Biochemist: The target is the IrrE N-terminal-like domain-containing protein from Aeriscardovia aeriphila, possibly just one domain of it: MRFMVTANVPTYGLKYKPYDEMENDAIKILRGFEGGKFLKVPQALDVDSFVEFYMNATIDYARLSQDGSILGLSTLAQTSVTVFSEDGSAQSRSYPENTILLDVDIYLHSSSARSRFTFMHECAHLHYHKNLAGAVQYCNKGNQRNRCEVQANCLAAALLMPEPMVHCAFDNELKGK

The starting minibinder, of 68 residues, is: KDKDDDDDEDRREAYLKIYYEVKKYFQTDKPPKKFSDDKVWDALEIFADVVFNGGNEDALDKLDKLFS

A model of the two together, with the target as the first chain:
């Protein structure tokens, strides 16, 4: 089974967003999650709870490519996804829409920061790109970014490192006691 | 001491500068050559230690070295 969505998302329905707008979008999202607590005190976002309870997304882990080129994907519609066994053989898994798959090598080998960013990047596709053509969005390692990938990165970074909380954390950390 | 307060403000400004450079990396389809994906992932891990987990002496030094 071939993937239904390419790394290059069609421009149909994709709106230009200034990065200040995406920062504001992140603040709105965080204000609406768990009473806004991630905007009150600097603390690491609980990505697992965010994905499950705010995004209502299904999470799974699989080997997404034979060469490690696909770091994660999100399903925008019910579809079949090709995954790989350790011996390289392909198999098909069916997923509902609103599913995030993280590559097992990223999960096993990466720091928590990298895996957290990959999760939030896929959340950003589910948040911004549901109305675009195609059933699956991919995060490719090292590829030059298209506009959908830039939007996903910007929202993910803003959710994980919201500017007001970064300032607050540095003010608290650097004040004497 | 005023000297200690000045050092803290200088460190704050340095870390905010790195924070904005990391943000800028994500805001472009052609990131600067001084960045690589591996450096950005390392920086995100260090930022998590510094900003949200209270940091430690090694984390701040590692962040300085990563982009010096």
């Amino acid at each position: 089974m071939r993937f239904m969505v390419t790394a290059n998302v069609p421009t149909y329905g994709l709106k230009y967003k200034p990065y200040d707008e995406m920062e504001n979008d992140a603040i709105k999202i965080l204000r609406g999650f768990e009473g806004g607590k991630f905007l009150k005190v600097p603390q690491a976002l609980d990505v697992d709870s965010f994905v499950e309870f705010y995004m209502n997304a299904t999470i799974d882990y699989a080997r997404l490519s034979q060469d490690g080129s696909i770091l994660g994907l999100s399903t925008l519609a019910q579809t079949s996804v090709t995954v790989f066994s350790e011996d390289g053989s392909a198999q098909s898994r069916s997923y509902p829409e609103n599913t995030i798959l993280l590559d097992v090598d990223i999960y096993l080998h990466s720091s928590s920061a990298r895996s957290r960013f990959t999760f939030m990047h896929e959340c950003a596709h589910l948040h911004y790109h549901k109305n675009l053509a195609g059933a699956v969005q991919y995060c490719n390692k090292g590829n030059q970014r298209n506009r959908c990938e830039v939007q996903a990165n910007c929202l993910a970074a803003a959710l994980l490192m919201p500017e007001p909380m970064v300032h607050c954390a540095f003010d608290n950390e650097l004040k004497g006691k | 001491k005023d000297k200690d307060d000045d050092d803290d403000e200088d460190r704050r400004e340095a870390y905010l500068k790195i924070y904005y450079e990391v943000k800028k990396y994500f805001q472009t389809d052609k990131p600067p050559k001084k960045f690589s994906d591996d450096k950005v992932w390392d920086a995100l891990e260090i930022f998590a230690d510094v900003v949200f987990n209270g940091g430690n002496e090694d984390a701040l030094d590692k962040l300085d070295k990563l982009f010096s």

Where do they meet?

Structural biologist: Two binder helices and a connecting loop cover a largely helical site. The target offers nonpolar surface at F117, M161, V166, F170 and L174, charges at E23, R114 and E163, and a loop at P42 to A44. Every structure here is predicted, and each effect on binding is a computed judgment from a model's scoring of the interface.

Biochemist: The first candidate makes D8→R and E45→Q in the binder. D8 rests on target L174, and E45 on target A113.

Structural biologist: The score is essentially level, so the start remains the current lead. R8 hydrogen-bonds to the target's L174 backbone, and Q45 to its S112 and A113 backbone, without evident gain.

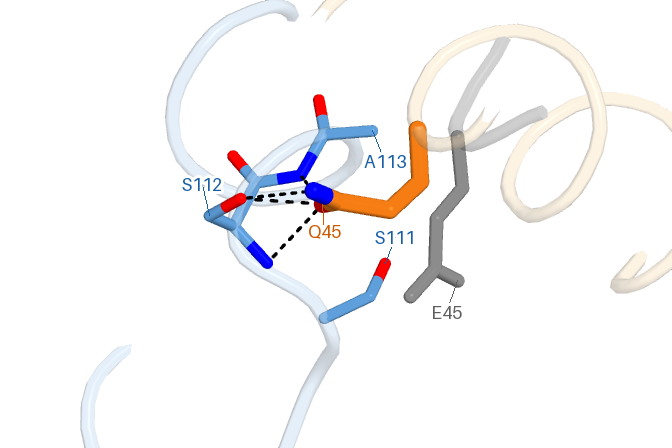
Binder E45→Q beside target S111, S112 and A113, with the old side chain gray, the new one orange and target residues blue. Dashes in these pictures mark polar contacts in a single prediction; the discussion ignores those that don't recur across predictions.

Biochemist: What about R12→A with A48→F? R12 forms a salt bridge with target D171 and touches L174; A48 has no stable contact.

Structural biologist: This is superior by the score and becomes the current lead. A12 keeps only L174, while F48 reaches the target's A113, L160 and M161. Covering that nonpolar patch plausibly outweighs the lost bridge.

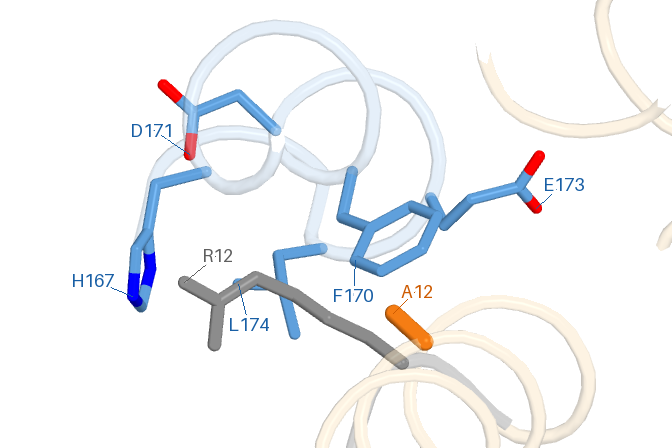
Binder R12→A near target F170, D171 and L174.

Biochemist: Next are Y19→F and E45→K. Binder Y19 lies on target M161, E163 and V166 and bonds to M161's backbone; E45 contacts target S111 to A113.

Structural biologist: They are computed to be strongly unfavorable. The model cannot place the binder reliably, so contacts cannot distinguish the missing hydroxyl from the reversed charge as the cause.

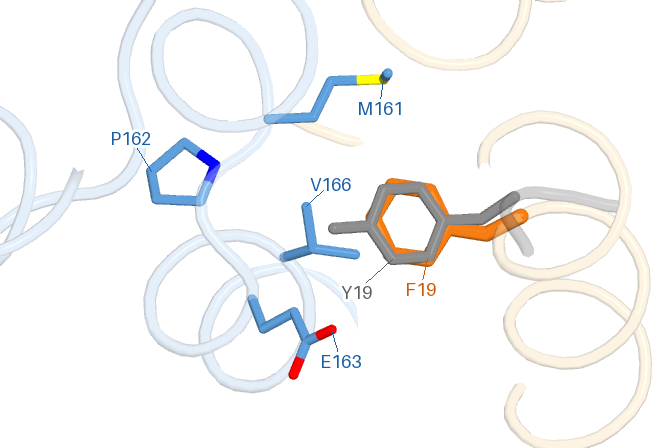
Binder Y19→F with target M161, E163 and V166.

Biochemist: And L44→N with V51→L? Binder L44 touches target M161, and V51 target F170.

Structural biologist: That pair is inferior by the score. L51 adds the target's V166, but N44 makes only glancing contact, and binder F48 leaves its patch for target A44 and R116. A polar amide probably suits this greasy surface poorly.

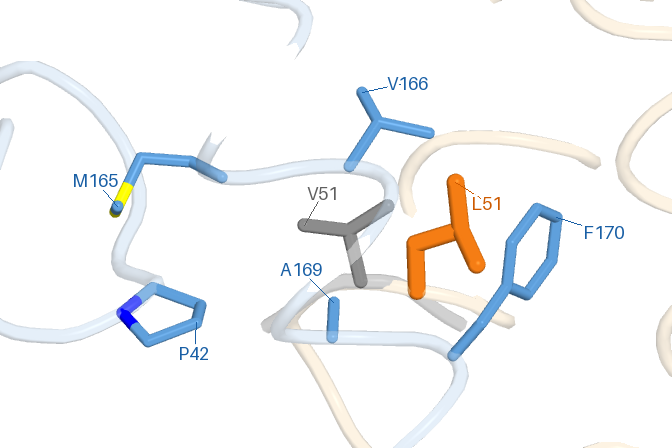
Binder V51→L near target V166 and F170.

Biochemist: How about E13→P and F52→L? E13 has no lasting contact; F52 covers target Q43, A44 and M165.

Structural biologist: The result is computed to be unfavorable. L52 retains only the target's A44, and P13 engages nothing. Proline may disturb the first helix, on top of the reduced packing.

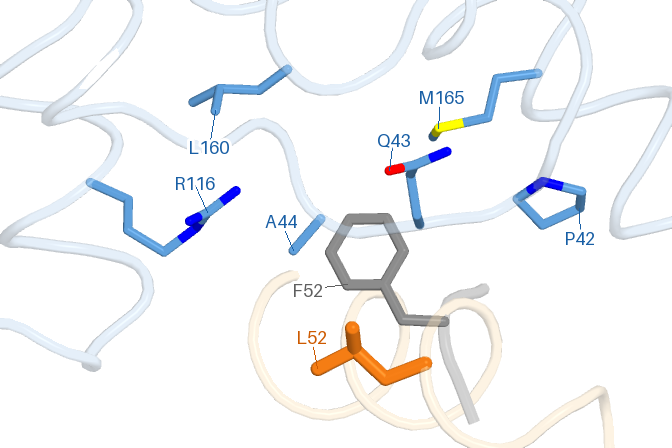
Binder F52→L near target Q43, A44 and M165.

Biochemist: Now D8→R with Y15→L. D8 grazes target E173, and Y15 sits against target F170.

Structural biologist: Superior by the score, this becomes the current lead. On the target, R8 bonds to L174's backbone and touches G176, L15 meets A169, and binder R11 gains a salt bridge to E173. Binder Y19 loses its backbone bond. Since D8→R appeared in a level candidate earlier, leucine may be what helps, though it isn't isolated.

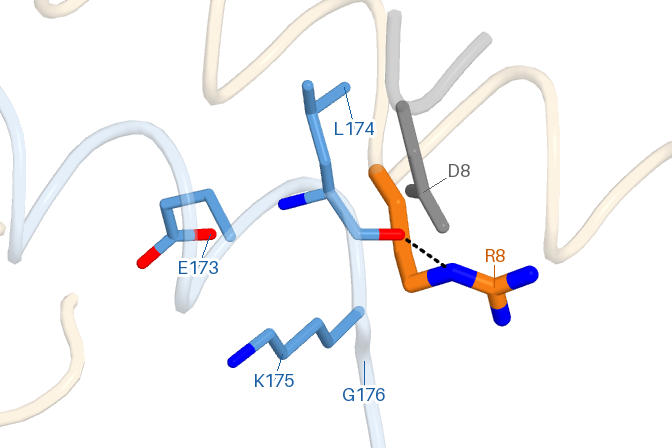
Binder D8→R near target E173, L174 and G176.

Biochemist: What of A12→R and F52→E? A12 touches target F170 and L174; F52 spans target P42 to A44 and M165.

Structural biologist: They are computed to be about neutral, and neither is kept. R12 regains the target's D171, and E52 pairs with its R116. These salt bridges may offset the lost nonpolar contact.

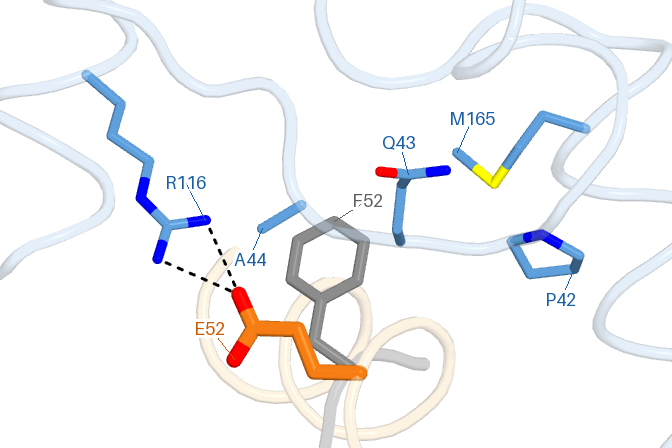
Binder F52→E near target A44 and R116.

Biochemist: Consider Y19→I and Q27→H. Binder Y19 contacts target M161 and V166. Q27, in the loop, touches the target's Y19 and C154, with a backbone hydrogen bond to that tyrosine.

Structural biologist: This candidate is far inferior by the score, although H27 gains contacts along target Y16 to Y19. I19 trades the target's M161 for F170. Perhaps a short, branched side chain cannot replace the ring there.

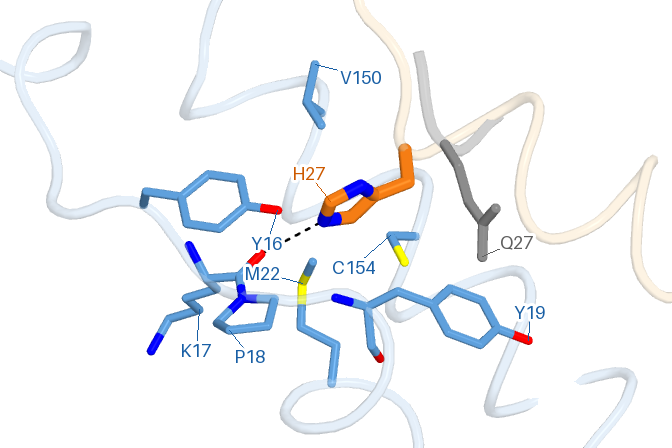
Binder Q27→H near target Y16, K17, P18, Y19 and C154.

Biochemist: Then F26→W with F47→M? F26 lies against target F117 and N153, and F47 against target M161 and M165.

Structural biologist: Together they are computed to be highly unfavorable. W26 keeps the same partners, M47 moves to target F170, and the binder shifts position. The larger ring may be hard to accommodate, though methionine could also be responsible.

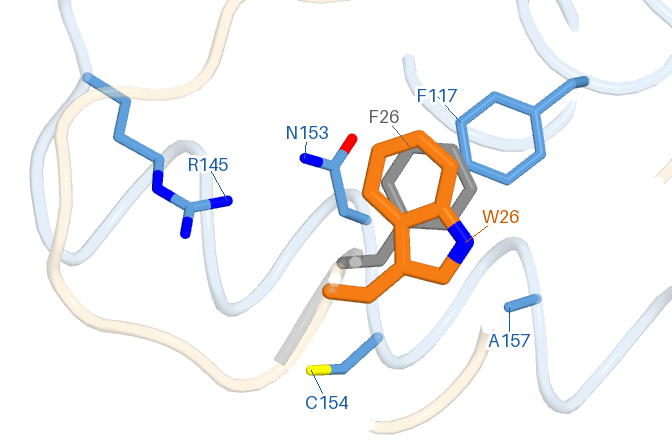
Binder F26→W near target F117 and N153.

Biochemist: Take L15→F and F48→M. L15 touches target A169; F48 touches target A113 and L160.

Structural biologist: By the score, that is inferior. M48 holds the same partners, while F15 turns to target F170 and binder V51 loses target A169. Bulk at 15 or a missing ring at 48 might loosen the fit.

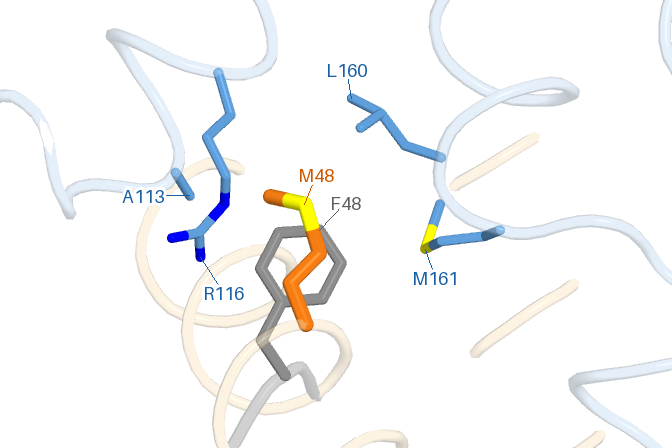
Binder F48→M near target A113 and L160.

Biochemist: And L44→A with F52→W? Binder L44 rests on target M161, and F52 on the target's P42 loop and M165.

Structural biologist: These are computed to be unfavorable. W52 bonds to the target's Q43 backbone and reaches R116, but the new alanine loses M161. As with asparagine, giving up leucine's packing is a plausible cost.

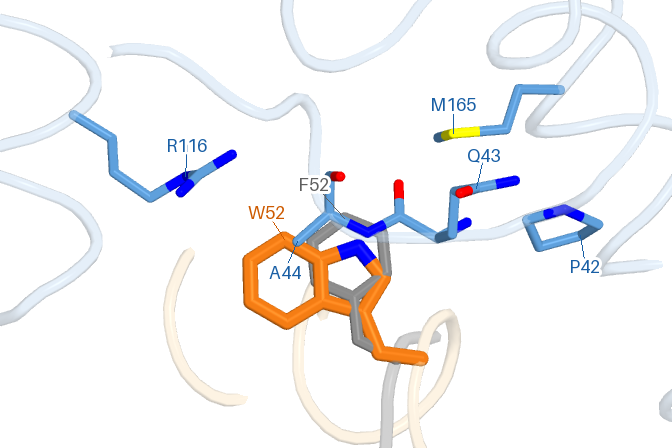
Binder F52→W near target Q43, A44 and R116.

Biochemist: What happens with L16→E and Y19→W? L16 touches target F170, and binder Y19 target M161 and V166.

Structural biologist: The score hardly moves, so the current lead stands. E16 only brushes the target's F170, while W19 keeps both partners and adds E163. Another large aromatic seems acceptable here.

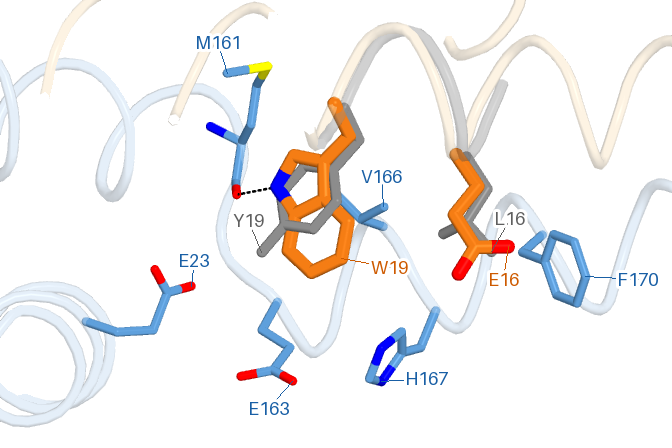
Binder Y19→W and L16→E near target M161, E163, V166 and F170.

Biochemist: Next, R11→P and A12→M. R11 forms a salt bridge with target E173; A12 meets target F170 and L174.

Structural biologist: The pair is inferior by the score. P11 loses the bridge, and M12 swaps the target's L174 for E173. Proline, lacking a backbone NH, may also distort the helix.

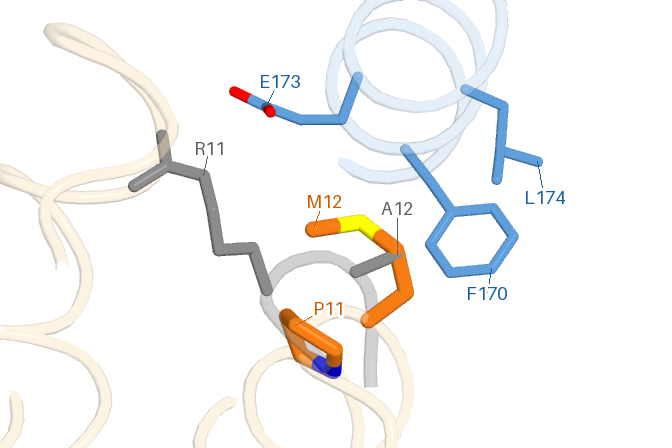
Binder A12→M and R11→P near target F170, E173 and L174.

Biochemist: How do W41→M and F47→L fare? W41 lies on target R114 and F117, and F47 on target M161 and M165.

Structural biologist: They are computed to make little difference and aren't retained. M41 keeps both partners, and L47 keeps the target's M161. Smaller hydrophobic side chains apparently suffice.

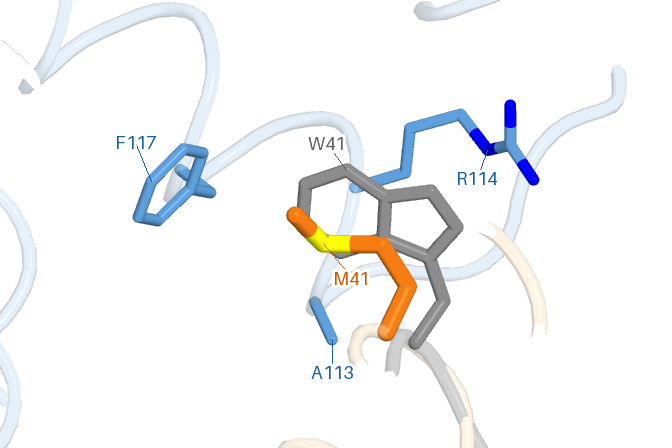
Binder W41→M near target R114 and F117.

Biochemist: And E45→S with F52→M? E45 touches target S112 and bonds to A113's backbone; F52 covers the target's P42 loop and M165.

Structural biologist: This roughly ties with the current lead, which stays. S45 skims the target's A113 and M52 holds only its A44, suggesting that neither original side chain is essential.

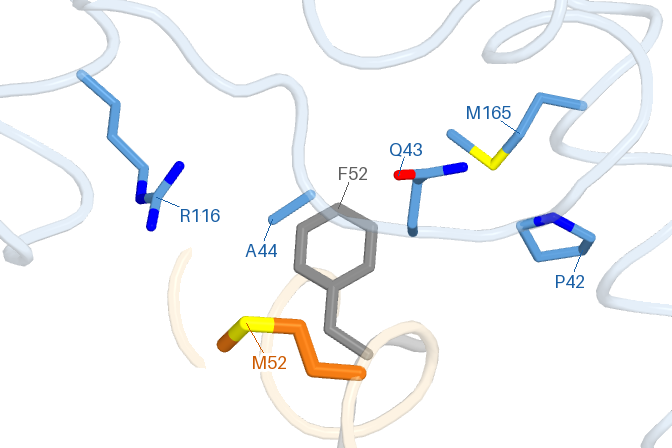
Binder F52→M near target P42, A44 and M165.

Biochemist: Now W41→F and E45→Q. W41 contacts target R114 and F117, and E45 target S112 and A113.

Structural biologist: This is computed to be favorable and becomes the current lead. F41 keeps both partners, and Q45 the bond to the target's A113 backbone. Binder D38 gains a salt bridge to target R114, while R11 loses its own. The smaller ring may let the helix settle better, but credit belongs to the pair.

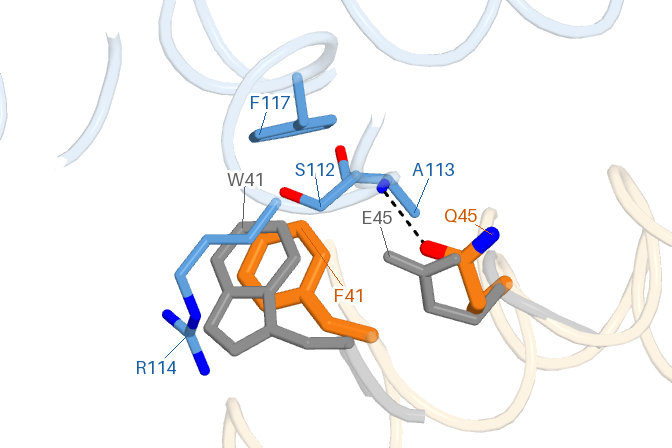
Binder W41→F and E45→Q near target A113, R114 and F117.

Biochemist: What about L15→F with T28→G? L15 now touches target E173; T28 grazes the target's Y19 and V150.

Structural biologist: It comes out inferior by the score, even though F15 spans target A169, F170 and E173 and G28's backbone bonds to target R145. The contacts don't explain this. Glycine may loosen the loop, though both F15 candidates fall behind.

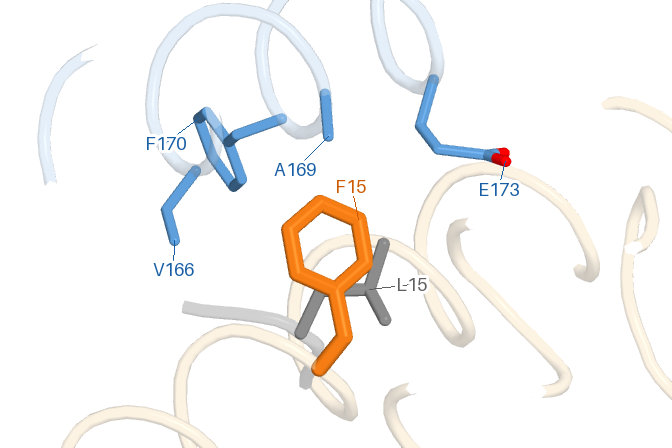
Binder L15→F near target A169, F170 and E173.

Biochemist: Which design is best overall?

Structural biologist: The one carrying D8→R, R12→A, Y15→L, W41→F, E45→Q and A48→F. It is far superior to the start by the score, with a confidently predicted interface: KDKDDDDREDRAEALLKIYYEVKKYFQTDKPPKKFSDDKVFDALQIFFDVVFNGGNEDALDKLDKLFS

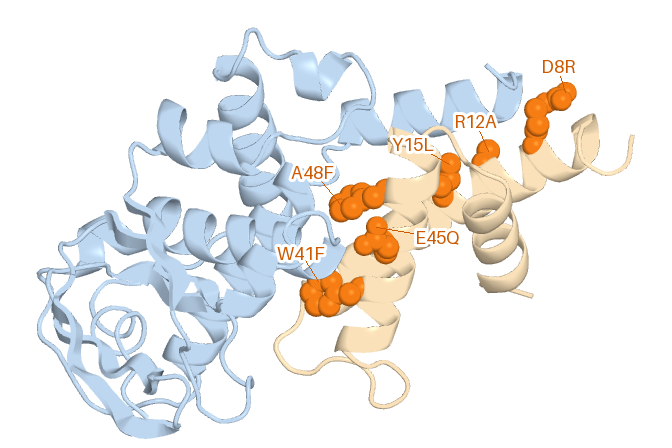
The final complex, with the target pale blue, the binder pale orange and side chains that differ from the start as orange spheres.

Biochemist: So what does this target want?

Structural biologist: The predictions favor broad nonpolar coverage, with the caution that every change came paired. Binder positions 19 and 44 cover target M161, best with tyrosine or tryptophan at 19 and leucine at 44. Phenylalanines at 26 and 41 meet target F117, and one at 48 covers target A113 and L160. Toward target F170 to L174, alanine at 12 and leucine at 15 do well.

At the edges, binder R8 and Q45 bond to target backbone, while K23 and D38 pair with target E23 and R114. Position 47 accepts phenylalanine or leucine, and 52 tolerates even glutamate.

The predictions discourage proline in the first helix, a small or polar residue at 44, and phenylalanine at 15. The largest predicted losses come from Y19→F with E45→K, Y19→I with Q27→H, and F26→W with F47→M, so those positions call for the most care.